The starting design was a 65-residue minibinder that sat against a DUF4440 domain-containing protein from Actinomycetes, touching it with three helices and several loops.

Target sequence: MPDAHGEPAEFVLVEELPADGVLSNPMPAVRQIPLPIALALEPGSTGRVSAMEIPHVEDLADHTADEAAIRAIIADTEQAFNTGDAELFVEHMAANASGVGVTGVELAGRAATLEASRVAFAGPLKGQRARYEVAGITFVRPDVALARKHAWAVDEAGELVDVGHAMTALYVLTKEQGRWWVVARQNTLVG

Starting binder: MLTEEEAAALAEYFEENPDEYEESKAKVLKSMSSDRDFSDLSSFSERERKLFQIVASLGFFFYVR

A model of the two together, with the target as the first chain:
């Protein structure tokens, strides 16, 4: 049964007990004034778990434009990977952004990532192509977002290549002065 | 953690040592394509491990063109 522990349930309808919820006024029907006290809590008993609910963390503002901007950031990253464009690859990274790869090693900062990208795109990653898809975006604050990305290998025609695995990534993004920046990226192999 | 200085030093070294770069690249790509055992890098030099880590951190895929 849902916890009627005061703070959430007893959010005191003192007043929402419509104008007449006061002991000096006629009480409305029970339907209008829930009696959370029917769930008797002993004085001094708080239980080990607070009455506070586990939060559902989601910013409720209209994020239509923010979502479009974040999807564009991930699309730029896909284009950068597919064309070996190291500058574009880091275009949306904050100065102190970090990336953690499938081996757990961190590239610390935009500048380190740029230099690493130049080395990799000129050699080991040259000619590799991928398809990225944004699996979901969650806004945990007005200016903080989590984006989940899936990635697969593709050939030059854009057809999937079965390389025995795919990838997923978690991006952490912040909005600064109207622009979204990647501050962290974590890659994981799938399959 | 690979820093900007470490990445730049690696790039400069491989530019000055192209035979070693090609050897290291081939070794890294073979390990990534064939073994997929990222925990056994004991046969890799320090520079090879850094190159491996760069490739692994950028979302690579194991396939041959």

The binder's third helix laid Ile54, Val55 and Leu58 on a largely nonpolar target surface including Phe89, Leu107, Ala116 and Leu125. Its first helix ran past target Glu115, its second covered target Gly123 and Pro124, and its tail placed Phe61 against target Trp152 and Met167. All structures and binding effects here were computed and would need experimental confirmation. Each variant was compared with the reference, the best design up to that point.

The complex bearing threonine 3 to leucine was predicted to be about as tight as the starting one. Either side chain only grazed target Ala112, so the added hydrophobic surface probably had little to bury. Binder Arg36 lost a hydrogen bond to the target's Gly164 backbone, and the substitution was not kept.

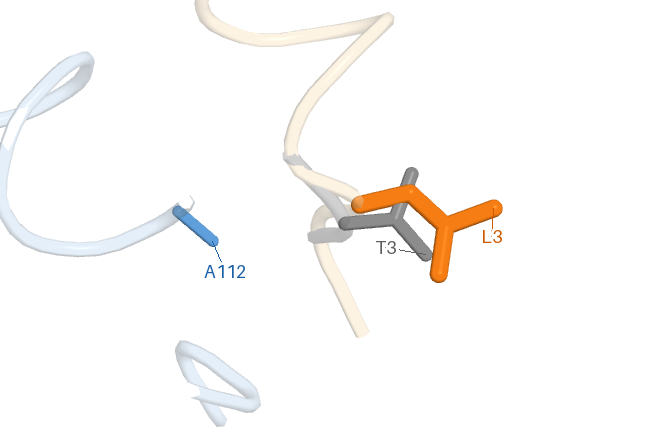
Threonine 3 to leucine beside target Ala112, with the old side chain gray, the new one orange and target residues blue. Dashes in these pictures mark polar contacts in a single prediction; only those that persist from model to model count as bonds in the text.

With lysine 25 to methionine, phenylalanine 38 to tyrosine and leucine 51 to alanine engineered in, the binder was predicted to be a looser partner. Binder Lys25 and Leu51 had rested on target Pro124, and binder Phe38 on target Thr103 and Leu189. The variant could not be placed reliably, leaving the cause unresolved.

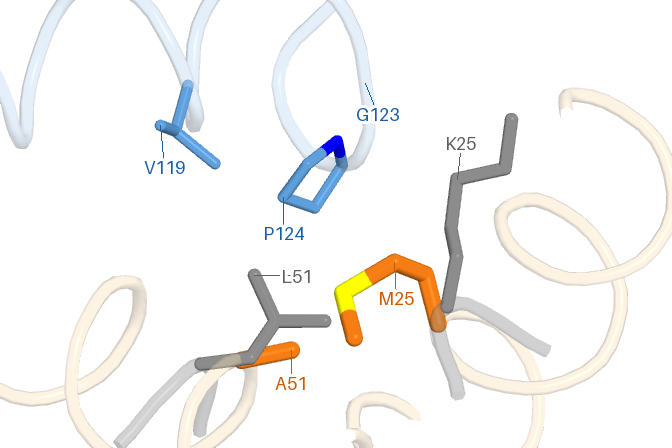
Lysine 25 to methionine and leucine 51 to alanine near target Val119, Gly123 and Pro124.

Applied to the first helix, alanine 11 to arginine was predicted to be highly beneficial. Alanine had scarcely reached target Val119, whereas arginine lay against Val119 and Arg118 and formed a salt bridge with target Glu115. These gains apparently outweighed the nearby positive charge of Arg118 and the loss of binder Arg36's hydrogen bond. This variant became the reference.

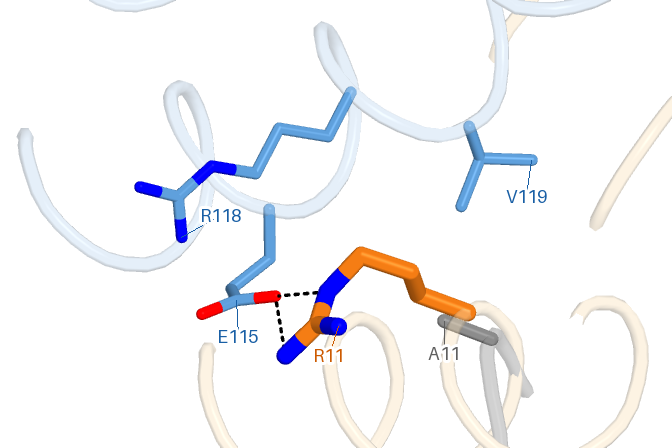
Alanine 11 to arginine with target Glu115, Arg118 and Val119.

In the leucine 2 to tyrosine variant, modelled recognition of the target was intact. This loop position kept its backbone hydrogen bonds to target Glu106 and Ala108 and its contact with Leu107, and now touched Val105. Binder Gln53 gained a hydrogen bond to target Thr103, perhaps offset by binder Glu4 approaching the like-charged target Glu115. The reference stood.

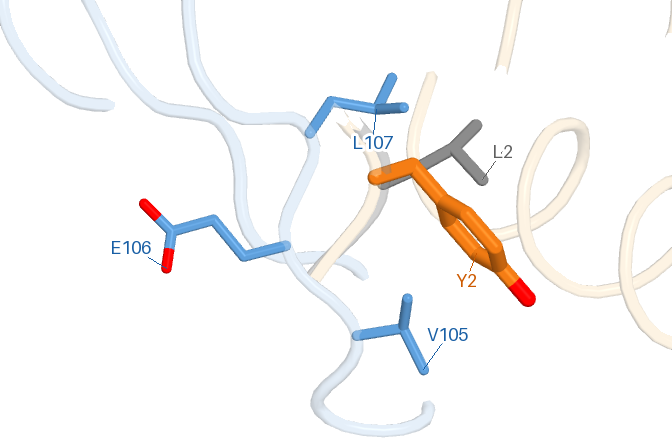
Leucine 2 to tyrosine near target Val105, Glu106 and Leu107, with the old binder overlaid on the new pose.

For arginine 11 to tryptophan, predicted binding deteriorated sharply. No dependable pose emerged, but a neutral indole could not have replaced the salt bridge to target Glu115, a plausible reason for the loss.

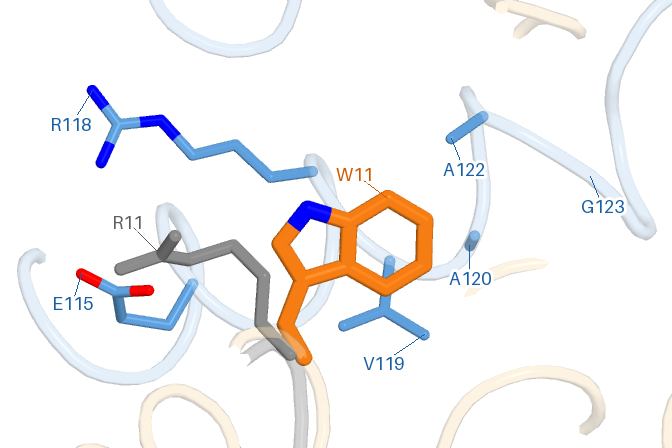
Arginine 11 to tryptophan, overlaid on the earlier pose near target Glu115, Arg118 and Val119.

The complex bearing leucine 51 to valine was computed to be much looser than the reference. Leucine had reached from the third helix to target Pro124. Valine is shorter and less suited to helices, and either property may have mattered, although the variant's placement was too uncertain to tell.

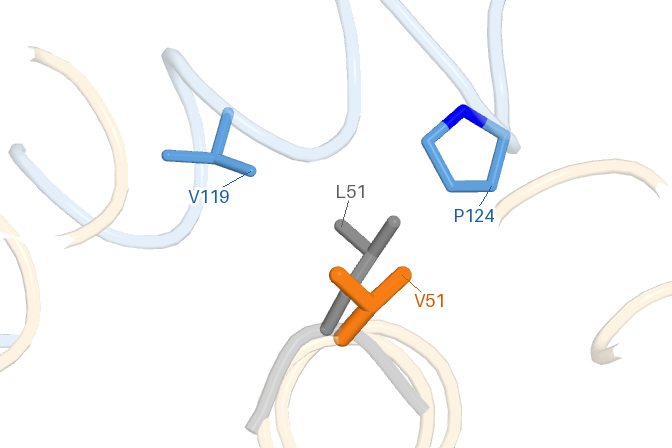
Leucine 51 to valine beside target Val119 and Pro124.

Given alanine 56 to tyrosine, serine 57 to glutamine and phenylalanine 62 to valine, the binder was expected to be a far looser partner. Tyr56 leaned on target Val102 and Thr103, and Gln57 hydrogen-bonded to the target backbone at Gly99 and Gly101. However, binder Leu58 lost target Leu107, and Val62 gave up phenylalanine's packing against target Val163 and His165. The bulkier helix residues may have gained contacts at the expense of the existing fit.

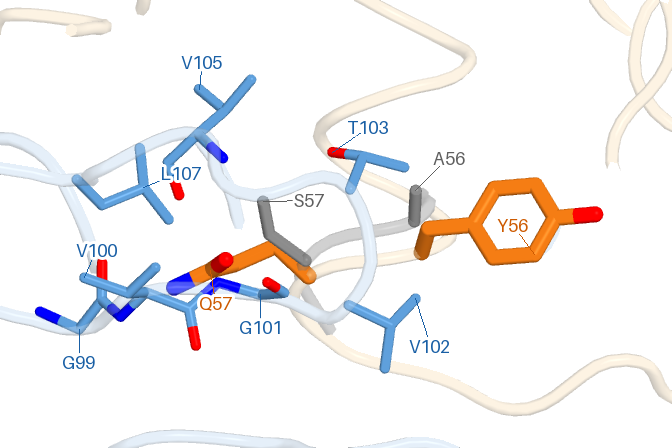
Serine 57 to glutamine and alanine 56 to tyrosine along target Gly99 to Thr103.

Together, arginine 36 to lysine, isoleucine 54 to leucine and phenylalanine 60 to leucine were predicted to be strongly detrimental. Binder position 36 stayed peripheral, Leu54 added target Val119, and binder Leu58 lost target Ser117. In this reference's model, binder Phe60 occupied the target patch around Ala130, Trp152 and Met167, whereas Leu60 met Phe81 and Leu125. Lost aromatic packing was a possible cause, though it was not isolated.

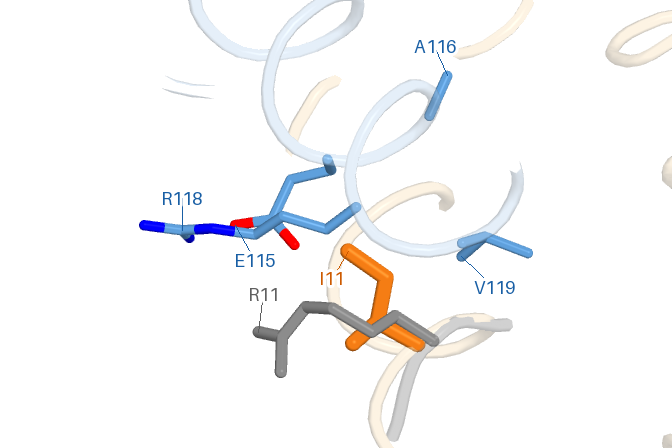
Arginine 11 to isoleucine, overlaid on the earlier pose near target Glu115, Arg118 and Val119.

That triple substitution came ninth in the sequence of variants. Just before it, for arginine 11 to isoleucine, predicted recognition was far poorer against the same reference. This variant had no trustworthy pose, and its short, uncharged side chain could not have kept the salt bridge to target Glu115. Neither it nor the triple substitution was retained.

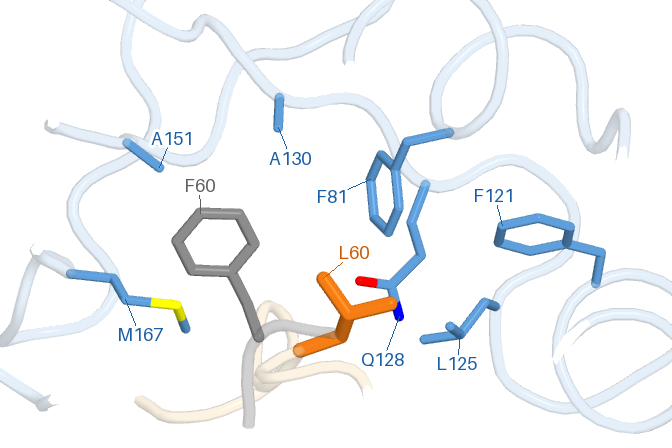
Phenylalanine 60 to leucine among target Phe81, Leu125, Ala130 and Met167.

For leucine 2 to isoleucine, predicted binding improved. The backbone bonds to target Glu106 and Ala108 persisted, and the side chain touched target Val105 as well as Leu107. Tyrosine had also reached Val105 without benefit, so isoleucine's preference for an extended backbone may have helped beside this target strand. Ile2 joined Arg11 in the reference.

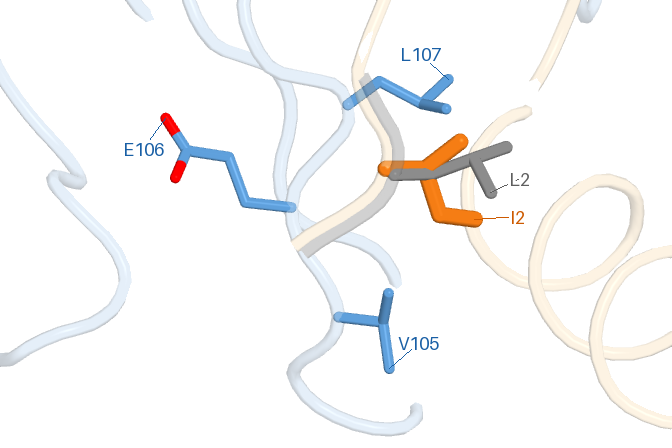
Leucine 2 to isoleucine against target Val105, Glu106 and Leu107.

The complex bearing isoleucine 2 to phenylalanine, arginine 11 to leucine and leucine 29 to threonine was predicted to be much looser. Phe2 preserved the old contacts, but Leu11 kept only target Val119, forfeiting the salt bridge. Binder Thr29 and Tyr21 both lost packing against target Pro124, and new contacts from binder Phe62 evidently did not compensate.

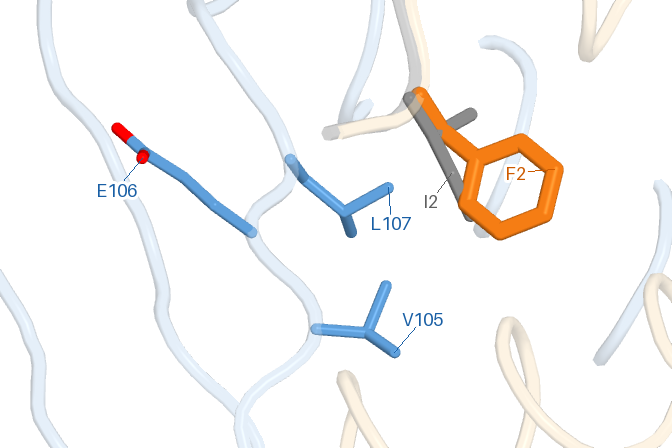
Isoleucine 2 to phenylalanine against target Val105, Glu106 and Leu107.

With leucine 51 to glutamate, leucine 58 to histidine and phenylalanine 62 to methionine built in, the binder was modelled as a far looser partner. The leucines had covered target Pro124, Phe89, Leu107 and Leu125, and Phe62 had touched target His165. No reliable pose was found, but burying polar groups against that nonpolar surface was probably costly.

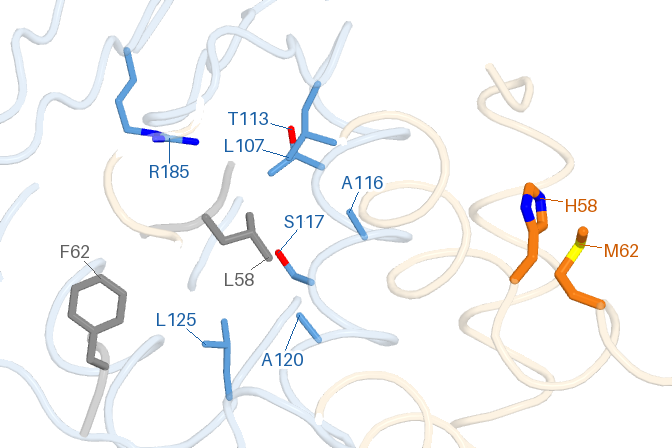
Leucine 58 to histidine and phenylalanine 62 to methionine, overlaid on the earlier pose with target Leu107, Ser117 and Leu125.

Applied jointly, isoleucine 2 to lysine, phenylalanine 38 to histidine and leucine 58 to lysine were predicted to be severely detrimental. Each replaced a hydrophobic contact, including that of binder Phe38 with target Leu189. A charge at the enclosed position 58 was a likely liability, though the variant's position on the target remained undefined.

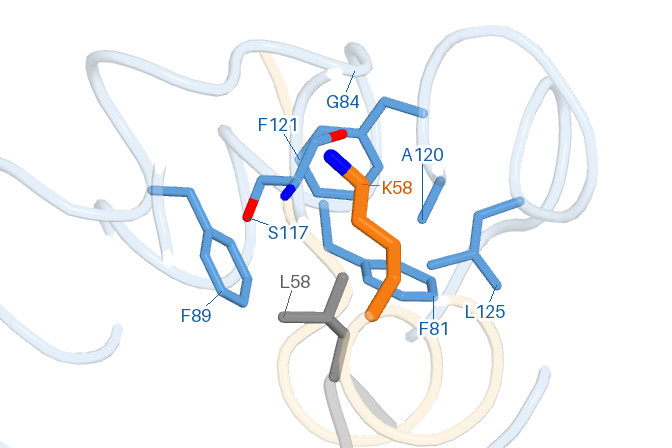
Leucine 58 to lysine, overlaid on the earlier pose among target Phe81, Phe89 and Leu125.

In the lysine 25 to threonine variant, predicted recognition was better. Both side chains lay against target Gly123 and Pro124 from the second helix, so the contacts did not explain the gain. Thr25 was carried forward.

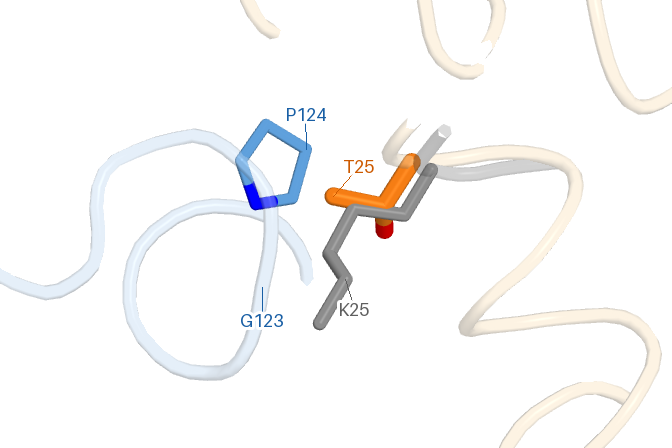
Lysine 25 to threonine beside target Gly123 and Pro124.

For alanine 26 to lysine, phenylalanine 60 to proline and phenylalanine 62 to alanine, computed binding persisted essentially unchanged. Binder position 26 made no lasting contact, Pro60 exchanged target Val102 for Phe81, Ala130 and Met167, and Ala62 lost target His165. The tail seemed able to rearrange around the loss of these rings. The reference stayed the same.

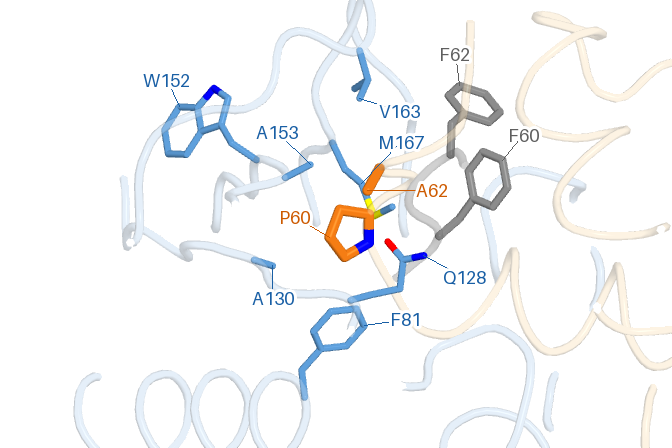
Phenylalanine 60 to proline and phenylalanine 62 to alanine near target Phe81, Gln128, Ala130 and Met167.

The complex bearing leucine 29 to isoleucine, serine 57 to alanine and tyrosine 63 to arginine was predicted to be tighter. Ile29 still touched target Pro124. Ala57 lost serine's hydrogen bond to target Val105, but its backbone now bonded to target Asn187 as well as Arg185. Where Tyr63 had made no steady contact in the reference, Arg63 bonded to the target's Asp162 backbone and lay against Val163. All three entered the reference, their individual contributions unknown.

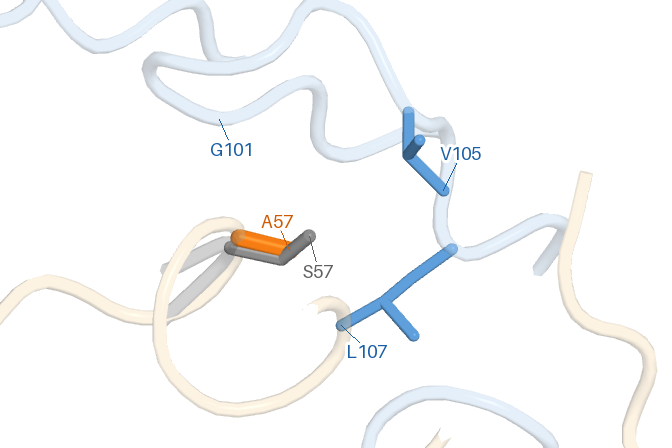
Serine 57 to alanine with target Gly101, Val105 and Leu107.

With tyrosine 21 to histidine in its second helix, the binder was predicted to be a comparable partner. Histidine kept the hydrogen bond to the target's Val119 backbone and lost the one to Gly123. Added packing against Val119, and between binder Val28 and target Pro124, may have balanced this. Tyr21 was retained.

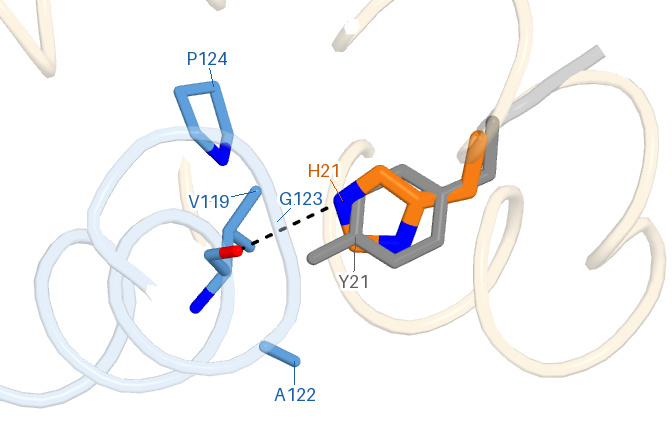
Tyrosine 21 to histidine near target Val119, Ala122 and Gly123.

The best design overall carried Ile2, Arg11, Thr25, Ile29, Ala57 and Arg63, and was predicted to bind far better than the start.

Final binder: MITEEEAAALREYFEENPDEYEESTAKVIKSMSSDRDFSDLSSFSERERKLFQIVAALGFFFRVR

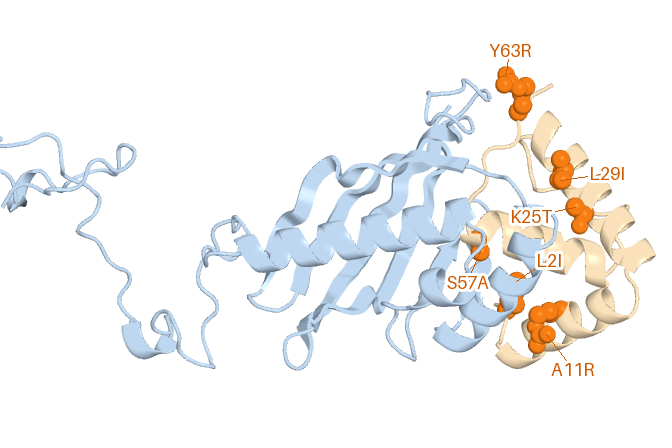
The final complex, with the target pale blue, the binder pale orange and side chains that differ from the start as orange spheres.

The predictions favored a binder with a hydrophobic third helix, with Leu51 on target Pro124 and Leu58 against target Phe89, Leu107 and Leu125. Around this core, they favored isoleucine at binder position 2 beside the target strand, arginine at 11 to pair with target Glu115, and threonine at 25 over target Gly123 and Pro124. Small residues at 56 and 57, nonpolar ones at 29 and 38, and arginine at 63 were supported only in combination. Binder Phe61 covered the target's Trp152 patch in the final model but was never varied, while its neighboring rings were dispensable in one combination. The predictions argued against replacing Arg11 with a hydrophobic residue or shortening Leu51 and, less directly, against bulk at 56 and 57 or polar side chains at 51 and 58.